# Antibody Fv variants against mouse mitochondrial protein preY

Target, Protein preY, mitochondrial (Mus musculus): CSDQSERAEQPHTFHPALLQFLVCPLSKKPLRYEASTNELVNEELGIAYPIIDGIPNMIPQAARTTRQNEKQEEAEQP

Starting Fv, with heavy (HC) and light (LC) chains each numbered sequentially: VH: QVQLVQSGAEVKKPGASVKVSCKAFGYTFTDHVIHWVRQAPGQGLEWVGWIDPEDGETNYAQKFQGRVTMTRDTSISTAYMELSRLRSDDTAVYYCARYSGDKEITAIWGQGTMVTVSS VL: DIQMTQSPSSVSASVGDRVTIACRASESISIGLNWYQQRPGKAPQLLIYAADNLASGVPSRFSGSGSGTDFTLTINSLQPEDFATYYCQQVIYLPLTFGGGTKLEIK

This is the structural model for those sequences.
């Protein structure tokens, strides 16, 4: 719930400086913070990891395919 | 050649303040966050907070909020941590540290600064 | 705050032994875990980042594993220079928090 009365107690906020400690678990390369979607993005692989309650969920099963990767997958289907 | 060099040991009385410096060498100072971590004698590590040298933004662990101030002087590539209203349980070695990642994450720690608080 | 619990608090082992050290987080930290080695009188040194990645210059006898809440540091073929205290640290949620440490004593 994101109503104004309940947000004063939200302690978990992802700070982008924490990227200094993180690499993509699949490619081992740096990630980019995307503020508009609140995700950590691997541009090379076309995937994004969600940030839930300020904590990135960086397991491969949690990744979603980005718009760019969705177009690539559609083009490669036989 | 990447190195963090800290100021020397300090002895303080309860109620005083201490300011520890951390001078960076061998890299662009404003490109990396500086962390401060302390360790009481015989005890474990405790994160105090960080400062981003580019804009001076800080984040402090809640237990130090109101007593710690982290600053920097970009003209001499130096970060500072000031702890006020000292008490005996602030006796610790204070470290500064910097992390960097391009293809892999690396870390550089200062040599530590002993701060002793005793009457 | 995320609490980090290390076990055991100390371990005694011989040169050549295999040692494992556990670290448990009070809530999921995904892969946001570092391991450090601290030799007596020295600053800590980064051993493992992002749960299982070896830091530059760290011997291959060190390895890390785990995700979520349960993590392990393994030292294969223990060497005399491995006598130290080892700390885990979660690096995914502020404030950053360390485990209590595991002191490794070589018999």
């Amino acid at each position: 719930c994101s109503d104004q009365s309940e947000r004063a107690e939200q302690p978990h906020t992802f700070h982008p400086a924490l990227l200094q400690f993180l690499v993509c678990p699949l490619s081992k390369k740096p990630l980019r913070y995307e503020a508009s979607t609140n995700e950590l993005v691997n541009e090379e692989l076309g995937i994004a990891y969600p940030i839930i309650d300020g904590i990135p969920n960086m397991i491969p099963q949690a990744a979603r395919t980005t718009r760019q990767n969705e177009k690539q997958e559609e083009a490669e289907q036989p | 050649q990447v190195q963090l060099v800290q100021s020397g040991a300090e002895v303080k009385k309860p109620g005083a303040s201490v300011k520890v410096s951390c001078k960076a060498f061998g890299y662009t100072f404003t490109d990396h966050v500086i962390h401060w971590v302390r360790q009481a004698p015989g005890q474990g590590l405790e994160w105090v907070g960080w400062i981003d040298p580019e804009d001076g933004e800080t984040n402090y662990a809640q237990k130090f909020q109101g007593r710690v101030t982290m600053t920097r002087d970009t003209s001499i590539s130096t970060a500072y941590m000031e702890l006020s209203r000292l008490r005996s349980d602030d006796t610790a070695v204070y470290y500064c540290a910097r992390y960097s990642g391009d293809k892999e994450i690396t870390a550089i720690w200062g040599q530590g600064t002993m701060v002793t608080v005793s009457s | 705050d995320i609490q980090m619990t290390q076990s055991p608090s100390s371990v005694s082992a011989s040169v050549g032994d295999r040692v494992t050290i556990a670290c448990r987080a009070s809530e999921s930290i995904s892969i946001g875990l570092n391991w450090y080695q601290q030799r007596p009188g020295k600053a800590p040194q980064l051993l493992i980042y992002a749960a299982d990645n070896l830091a530059s210059g760290v011997p291959s006898r060190f390895s890390g594993s785990g995700s979520g809440t349960d993590f392990t540091l393994t030292i294969n073929s223990l060497q005399p220079e491995d006598f130290a205290t080892y700390y885990c640290q979660q690096v995914i949620y502020l404030p950053l928090t360390f485990g209590g440490g595991t002191k490794l004593e070589i018999k």

Every verdict on binding came from a predicted interface, so structures and outcomes alike were computed, not measured.

## LC Val91Phe

The predicted effect of LC Val91Phe was negative, and the starting design remained the current lead. LC Val91, in CDR-L3, had rested against Phe21 on a target helix. The variant could not be placed reliably on the target, perhaps because a second aromatic ring did not fit where the compact valine had sat.

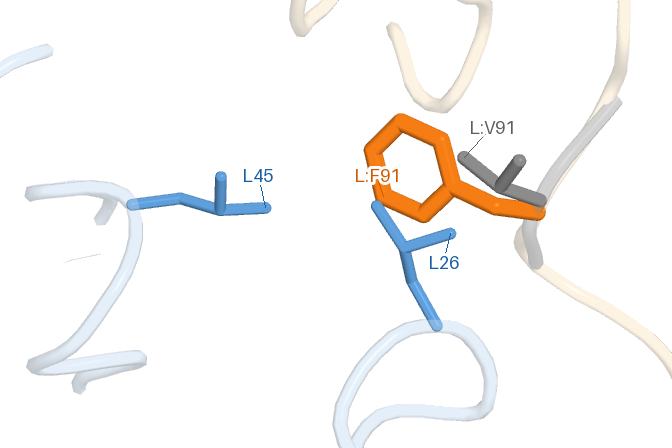
LC Val91Phe near target Leu26 and Leu45, with the old binder overlaid on the new pose, the old side chain in gray, the new in orange and target residues in blue. These views use one predicted model apiece and draw its polar contacts as dashes; the text follows the consensus of the predictions, so the two can differ.

## HC Val33Gln + Glu57Gln + Tyr99Leu

HC Val33Gln + Glu57Gln + Tyr99Leu had a roughly neutral predicted effect and was not kept. HC Val33 had only grazed target Ala17 and Gln20, and HC Glu57 target His15, while HC Tyr99 in CDR-H3 had lain against target Gln20 and Phe21. Leucine might preserve some of that hydrophobic contact, but the variant's position was too uncertain to tell.

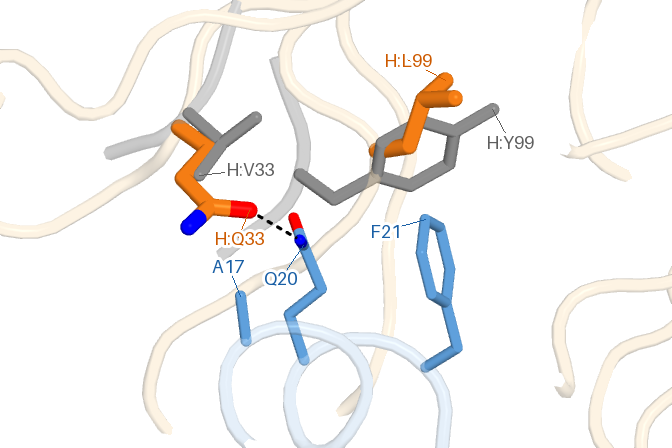
HC Val33Gln + Tyr99Leu with target Ala17, Gln20 and Phe21.

## HC Tyr99Ser + LC Ile92His

For HC Tyr99Ser + LC Ile92His the predicted effect was negative, leaving the current lead in place. Serine removed the ring that had met target Gln20 and Phe21. Histidine put a polar group where LC Ile92 had nestled among target Leu22, Ile55 and Pro56. Lost hydrophobic packing was a plausible cause, though no dependable pose emerged and neither substitution was tested alone.

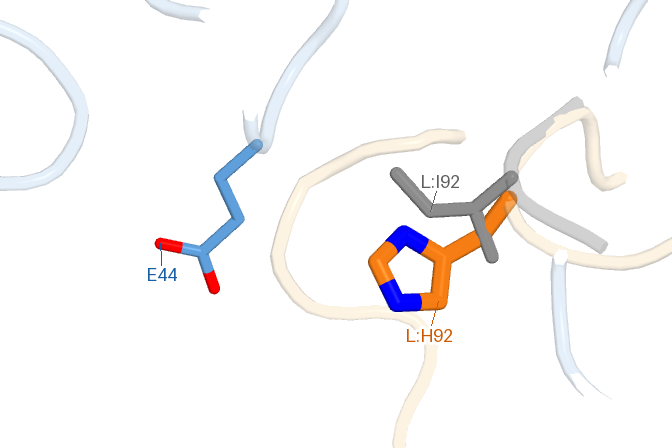
LC Ile92His near target Glu44, with the old binder superimposed on the new pose.

## LC Tyr93Ser

LC Tyr93Ser had a strongly positive predicted effect and became the current lead. The CDR-L3 tyrosine had hydrogen-bonded to target His12 and touched both His12 and Ile55. Serine gave up Ile55 but kept both interactions with His12, which also gained contacts from LC Ile2 and Glu27. The smaller side chain probably let these neighbours close around the histidine.

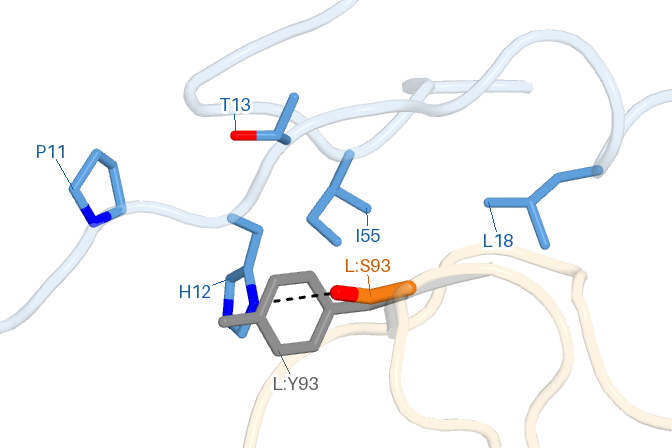
LC Tyr93Ser among target Pro11, His12, Thr13, Leu18 and Ile55.

## HC Val33Leu + LC Ile31Tyr + LC Ser93Val

A slightly positive predicted effect followed HC Val33Leu + LC Ile31Tyr + LC Ser93Val, and all three were carried forward. HC Leu33 still only brushed target Ala17 and Gln20, and LC Tyr31 met target Pro25 and Met58 as isoleucine had. LC Val93 lost the hydrogen bond to target His12 but offered a small nonpolar surface to both His12 and Ile55.

Elsewhere, LC Ser30 gained a hydrogen bond to the target Pro56 backbone, and LC Leu94 reached target Leu18. HC His35 lost its bond to target Gln20, and HC Ile105 left target Phe21 and Leu22. The small net gain could not be assigned to one substitution.

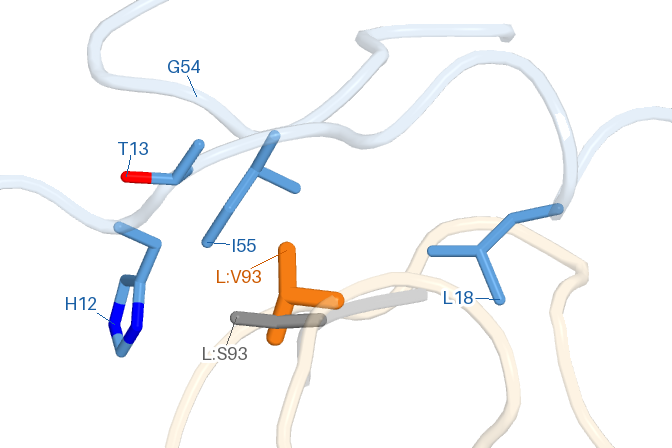
LC Ser93Val with target His12, Thr13, Leu18, Gly54 and Ile55.

## LC Leu94Thr

LC Leu94Thr was dropped after a negative predicted effect. Leucine had spanned target His15 and Leu18, whereas the shorter, more polar threonine scarcely reached Leu18. LC Leu96 picked up a contact with that residue, apparently too little to compensate.

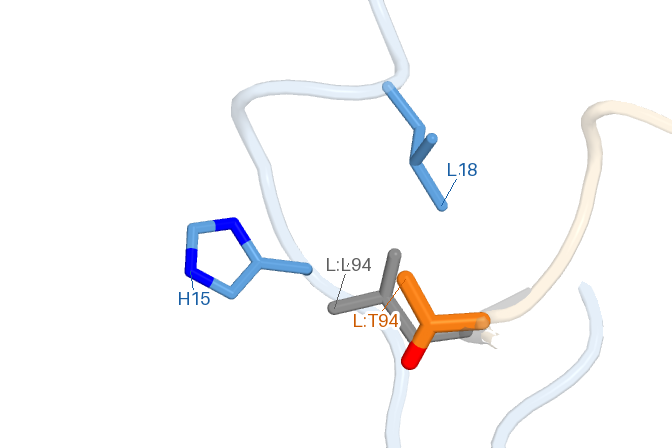
LC Leu94Thr beside target His15 and Leu18.

## HC Gly101Ser + LC Gly32Phe + LC Ala50Val

Together, HC Gly101Ser + LC Gly32Phe + LC Ala50Val gave a negative predicted effect, so the current lead stood. All three original residues had made only marginal contact. HC Ser101 now leaned on target Gln20, LC Phe32 covered target Leu22, Ile55, Pro56 and Met58, and LC Val50 stayed at the fringe of target Phe21 and Val23.

However, LC Ser30 lost its hydrogen bonds to the backbone of target Pro56 and Met58. The added bulk may have displaced CDR-L1 from that loop, at a cost the new packing did not repay.

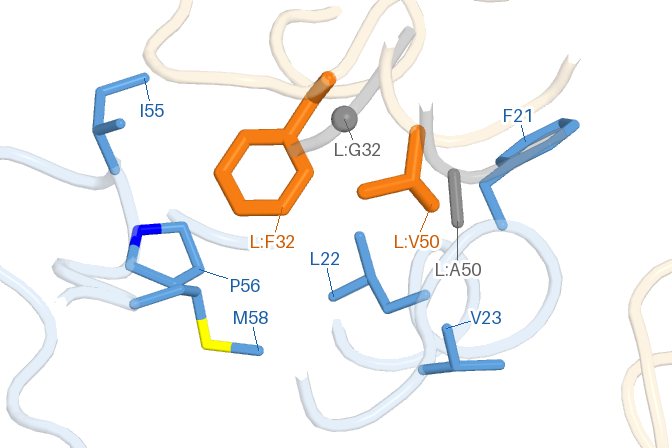
LC Gly32Phe + Ala50Val with target Phe21, Leu22, Val23, Ile55, Pro56 and Met58.

## LC Glu27Val + Asn34Leu + Val91Arg

The predicted effect of LC Glu27Val + Asn34Leu + Val91Arg was strongly negative, and none was retained. LC Glu27 had hydrogen-bonded to target His12, which a valine side chain cannot do. LC Val91 and, faintly, LC Asn34 had touched target Phe21, an unlikely home for a long, charged arginine. With no trustworthy model of the complex, these explanations remained inferences.

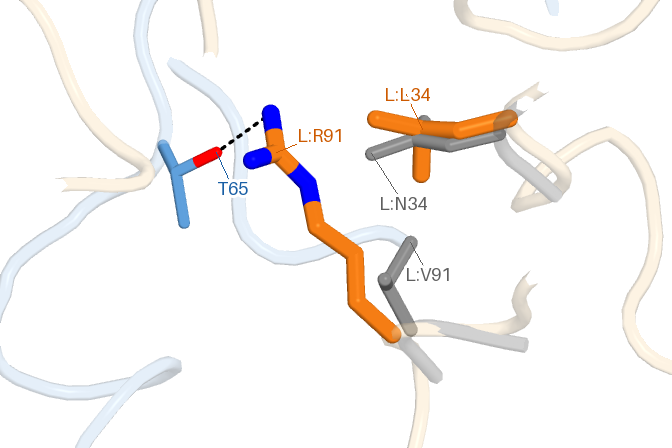
LC Asn34Leu + Val91Arg near target Thr65, with the old binder overlaid on the new pose.

## LC Asn34Phe

On its own, LC Asn34Phe produced a strongly negative predicted effect and was set aside. The asparagine had hardly touched target Phe21, so lost contact explained little. The variant had no well-defined placement, and a large ring may have crowded the space that received Phe21.

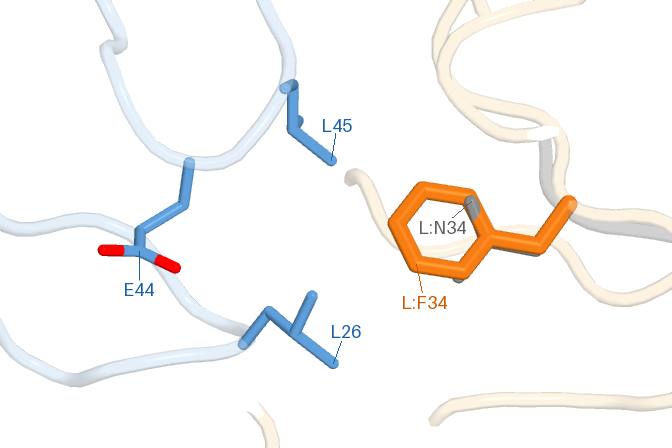
LC Asn34Phe with target Leu26, Glu44 and Leu45, the old binder superimposed on the new pose.

## HC Tyr99Met + LC Val91Met

With HC Tyr99Met + LC Val91Met, the predicted effect was strongly negative and the current lead was unchanged. Both original residues had contacted target Phe21. The variant was modelled in a different pose, with HC Met99 skimming target Thr65 and Glu70 and LC Met91 forming a backbone hydrogen bond to target Asn69. Two flexible side chains may have failed to keep the shape of the Phe21 site.

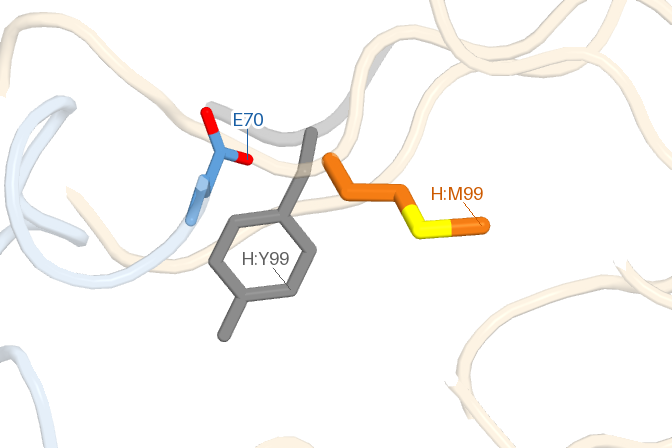
HC Tyr99Met near target Glu70, with the old binder laid over the new pose.

## LC Ser28Thr + Ala50Tyr

LC Ser28Thr + Ala50Tyr was not kept, its predicted effect being strongly negative. LC position 28 stayed at the edge of target Ile55. In CDR-L2, alanine had only grazed target Phe21 and Val23, while tyrosine pressed against Leu22, Val23, Pro25 and Met58. LC Ser30 again lost both hydrogen bonds to the target backbone and its packing with Met58, suggesting that nearby bulk competed with these interactions.

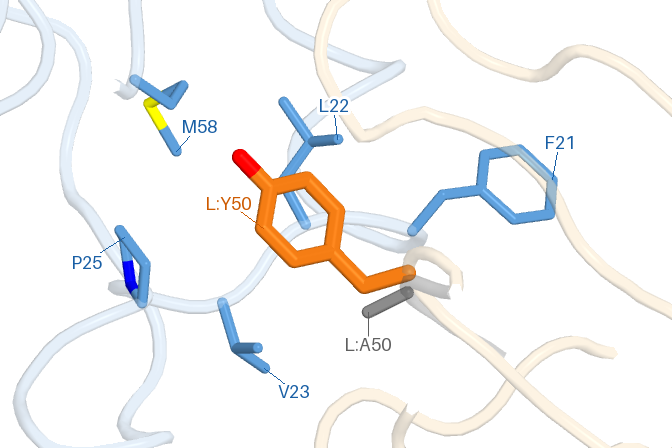
LC Ala50Tyr with target Phe21, Leu22, Val23, Pro25 and Met58.

## HC Ile105Leu + LC Gly32Ala

The predicted effect of HC Ile105Leu + LC Gly32Ala was positive, making this variant the current lead. HC Ile105 in CDR-H3 had no longer held a consistent contact, whereas leucine, branching farther from the backbone, reached target Phe21. LC Ala32, like glycine, only brushed target Leu22. The added hydrophobic contact could explain the gain, but alanine may also have steadied CDR-L1, and the two were not separated.

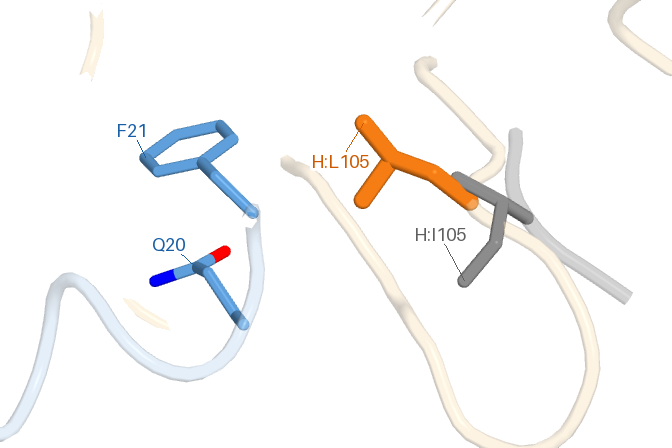
HC Ile105Leu beside target Gln20 and Phe21.

## HC Tyr99Ile + LC Ser30Ile + LC Ile92Leu

HC Tyr99Ile + LC Ser30Ile + LC Ile92Leu had a strongly negative predicted effect and was discarded. It removed the HC Tyr99 ring from target Phe21 and the LC Ser30 hydroxyl from beside the target Pro56 and Met58 backbone. It also reshaped LC position 92, which had fitted against target Ile55 and Pro56. Any of these could have mattered, and no reliable pose was available to distinguish them.

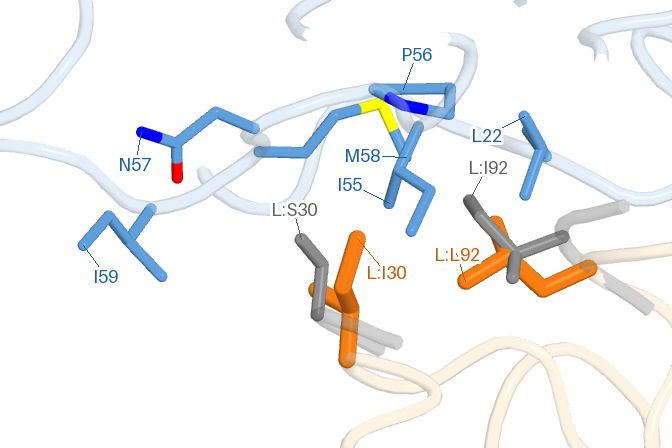
LC Ser30Ile + Ile92Leu with target Leu22 and Ile55 through Ile59.

## LC Val93Tyr

Restoring the starting residue through LC Val93Tyr had a strongly negative predicted effect, so valine stayed. Valine had touched target His12 and Ile55. Tyrosine instead lay against target Pro11, Gly54 and Ile55 and hydrogen-bonded to the Pro11 backbone. LC Glu27 lost its hold on target His12, and HC His35 lost contact with target Phe21. Together with the serine variant, this suggested that tyrosine was too large for the site.

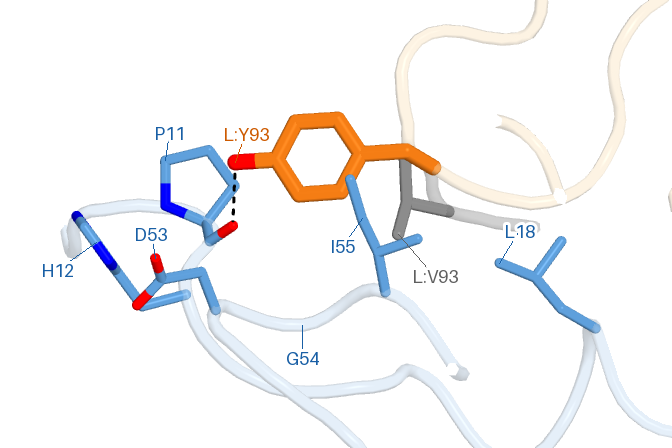
LC Val93Tyr among target Pro11, His12, Leu18, Asp53, Gly54 and Ile55.

## The final lead and what the target favored

The best design overall carried HC Val33Leu + Ile105Leu and LC Ile31Tyr + Gly32Ala + Tyr93Val. Its predicted binding was far better than that of the start, and its interface was modelled with moderate confidence.

Final sequences: VH: QVQLVQSGAEVKKPGASVKVSCKAFGYTFTDHLIHWVRQAPGQGLEWVGWIDPEDGETNYAQKFQGRVTMTRDTSISTAYMELSRLRSDDTAVYYCARYSGDKELTAIWGQGTMVTVSS VL: DIQMTQSPSSVSASVGDRVTIACRASESISYALNWYQQRPGKAPQLLIYAADNLASGVPSRFSGSGSGTDFTLTINSLQPEDFATYYCQQVIVLPLTFGGGTKLEIK

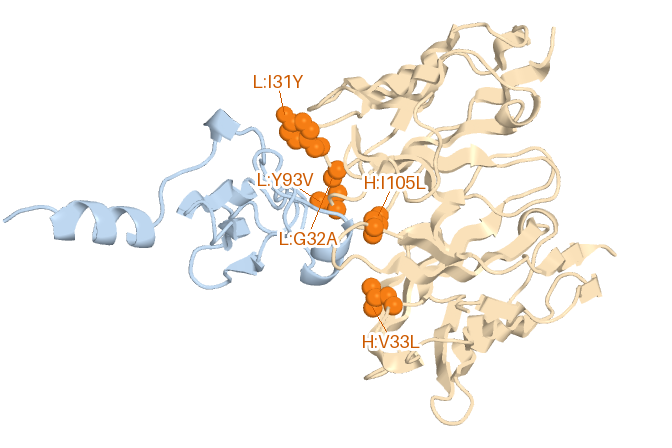
The whole final complex, with the target in pale blue, the binder in pale orange and side chains that differ from the start as orange spheres.

The predictions favored a close, largely hydrophobic enclosure for target Phe21, formed by HC His35, Tyr99 and Leu105 with a compact LC Val91. Nearby, the ring of HC Trp50 covered target His15, Ala17 and Leu18, and leucine was preferred to threonine at LC position 94. At target His12, they favored a small LC residue 93, serine or valine, with LC Glu27 supplying a hydrogen bond in the final design.

Along the target loop from Ile55 to Met58, the favored arrangement paired nonpolar LC Ile92 with small, polar LC Ser30 bonded to the backbone. LC Tyr31 against target Pro25 and a salt bridge from LC Asp52 to target Lys28 completed the interface, though neither was tested in isolation.

The predictions disfavored the aromatic residues tried at LC positions 34, 91 and 93. Large rings at LC positions 32 and 50, tested only in combinations, also looked best avoided, since those variants gained packing but lost the LC Ser30 hydrogen bonds.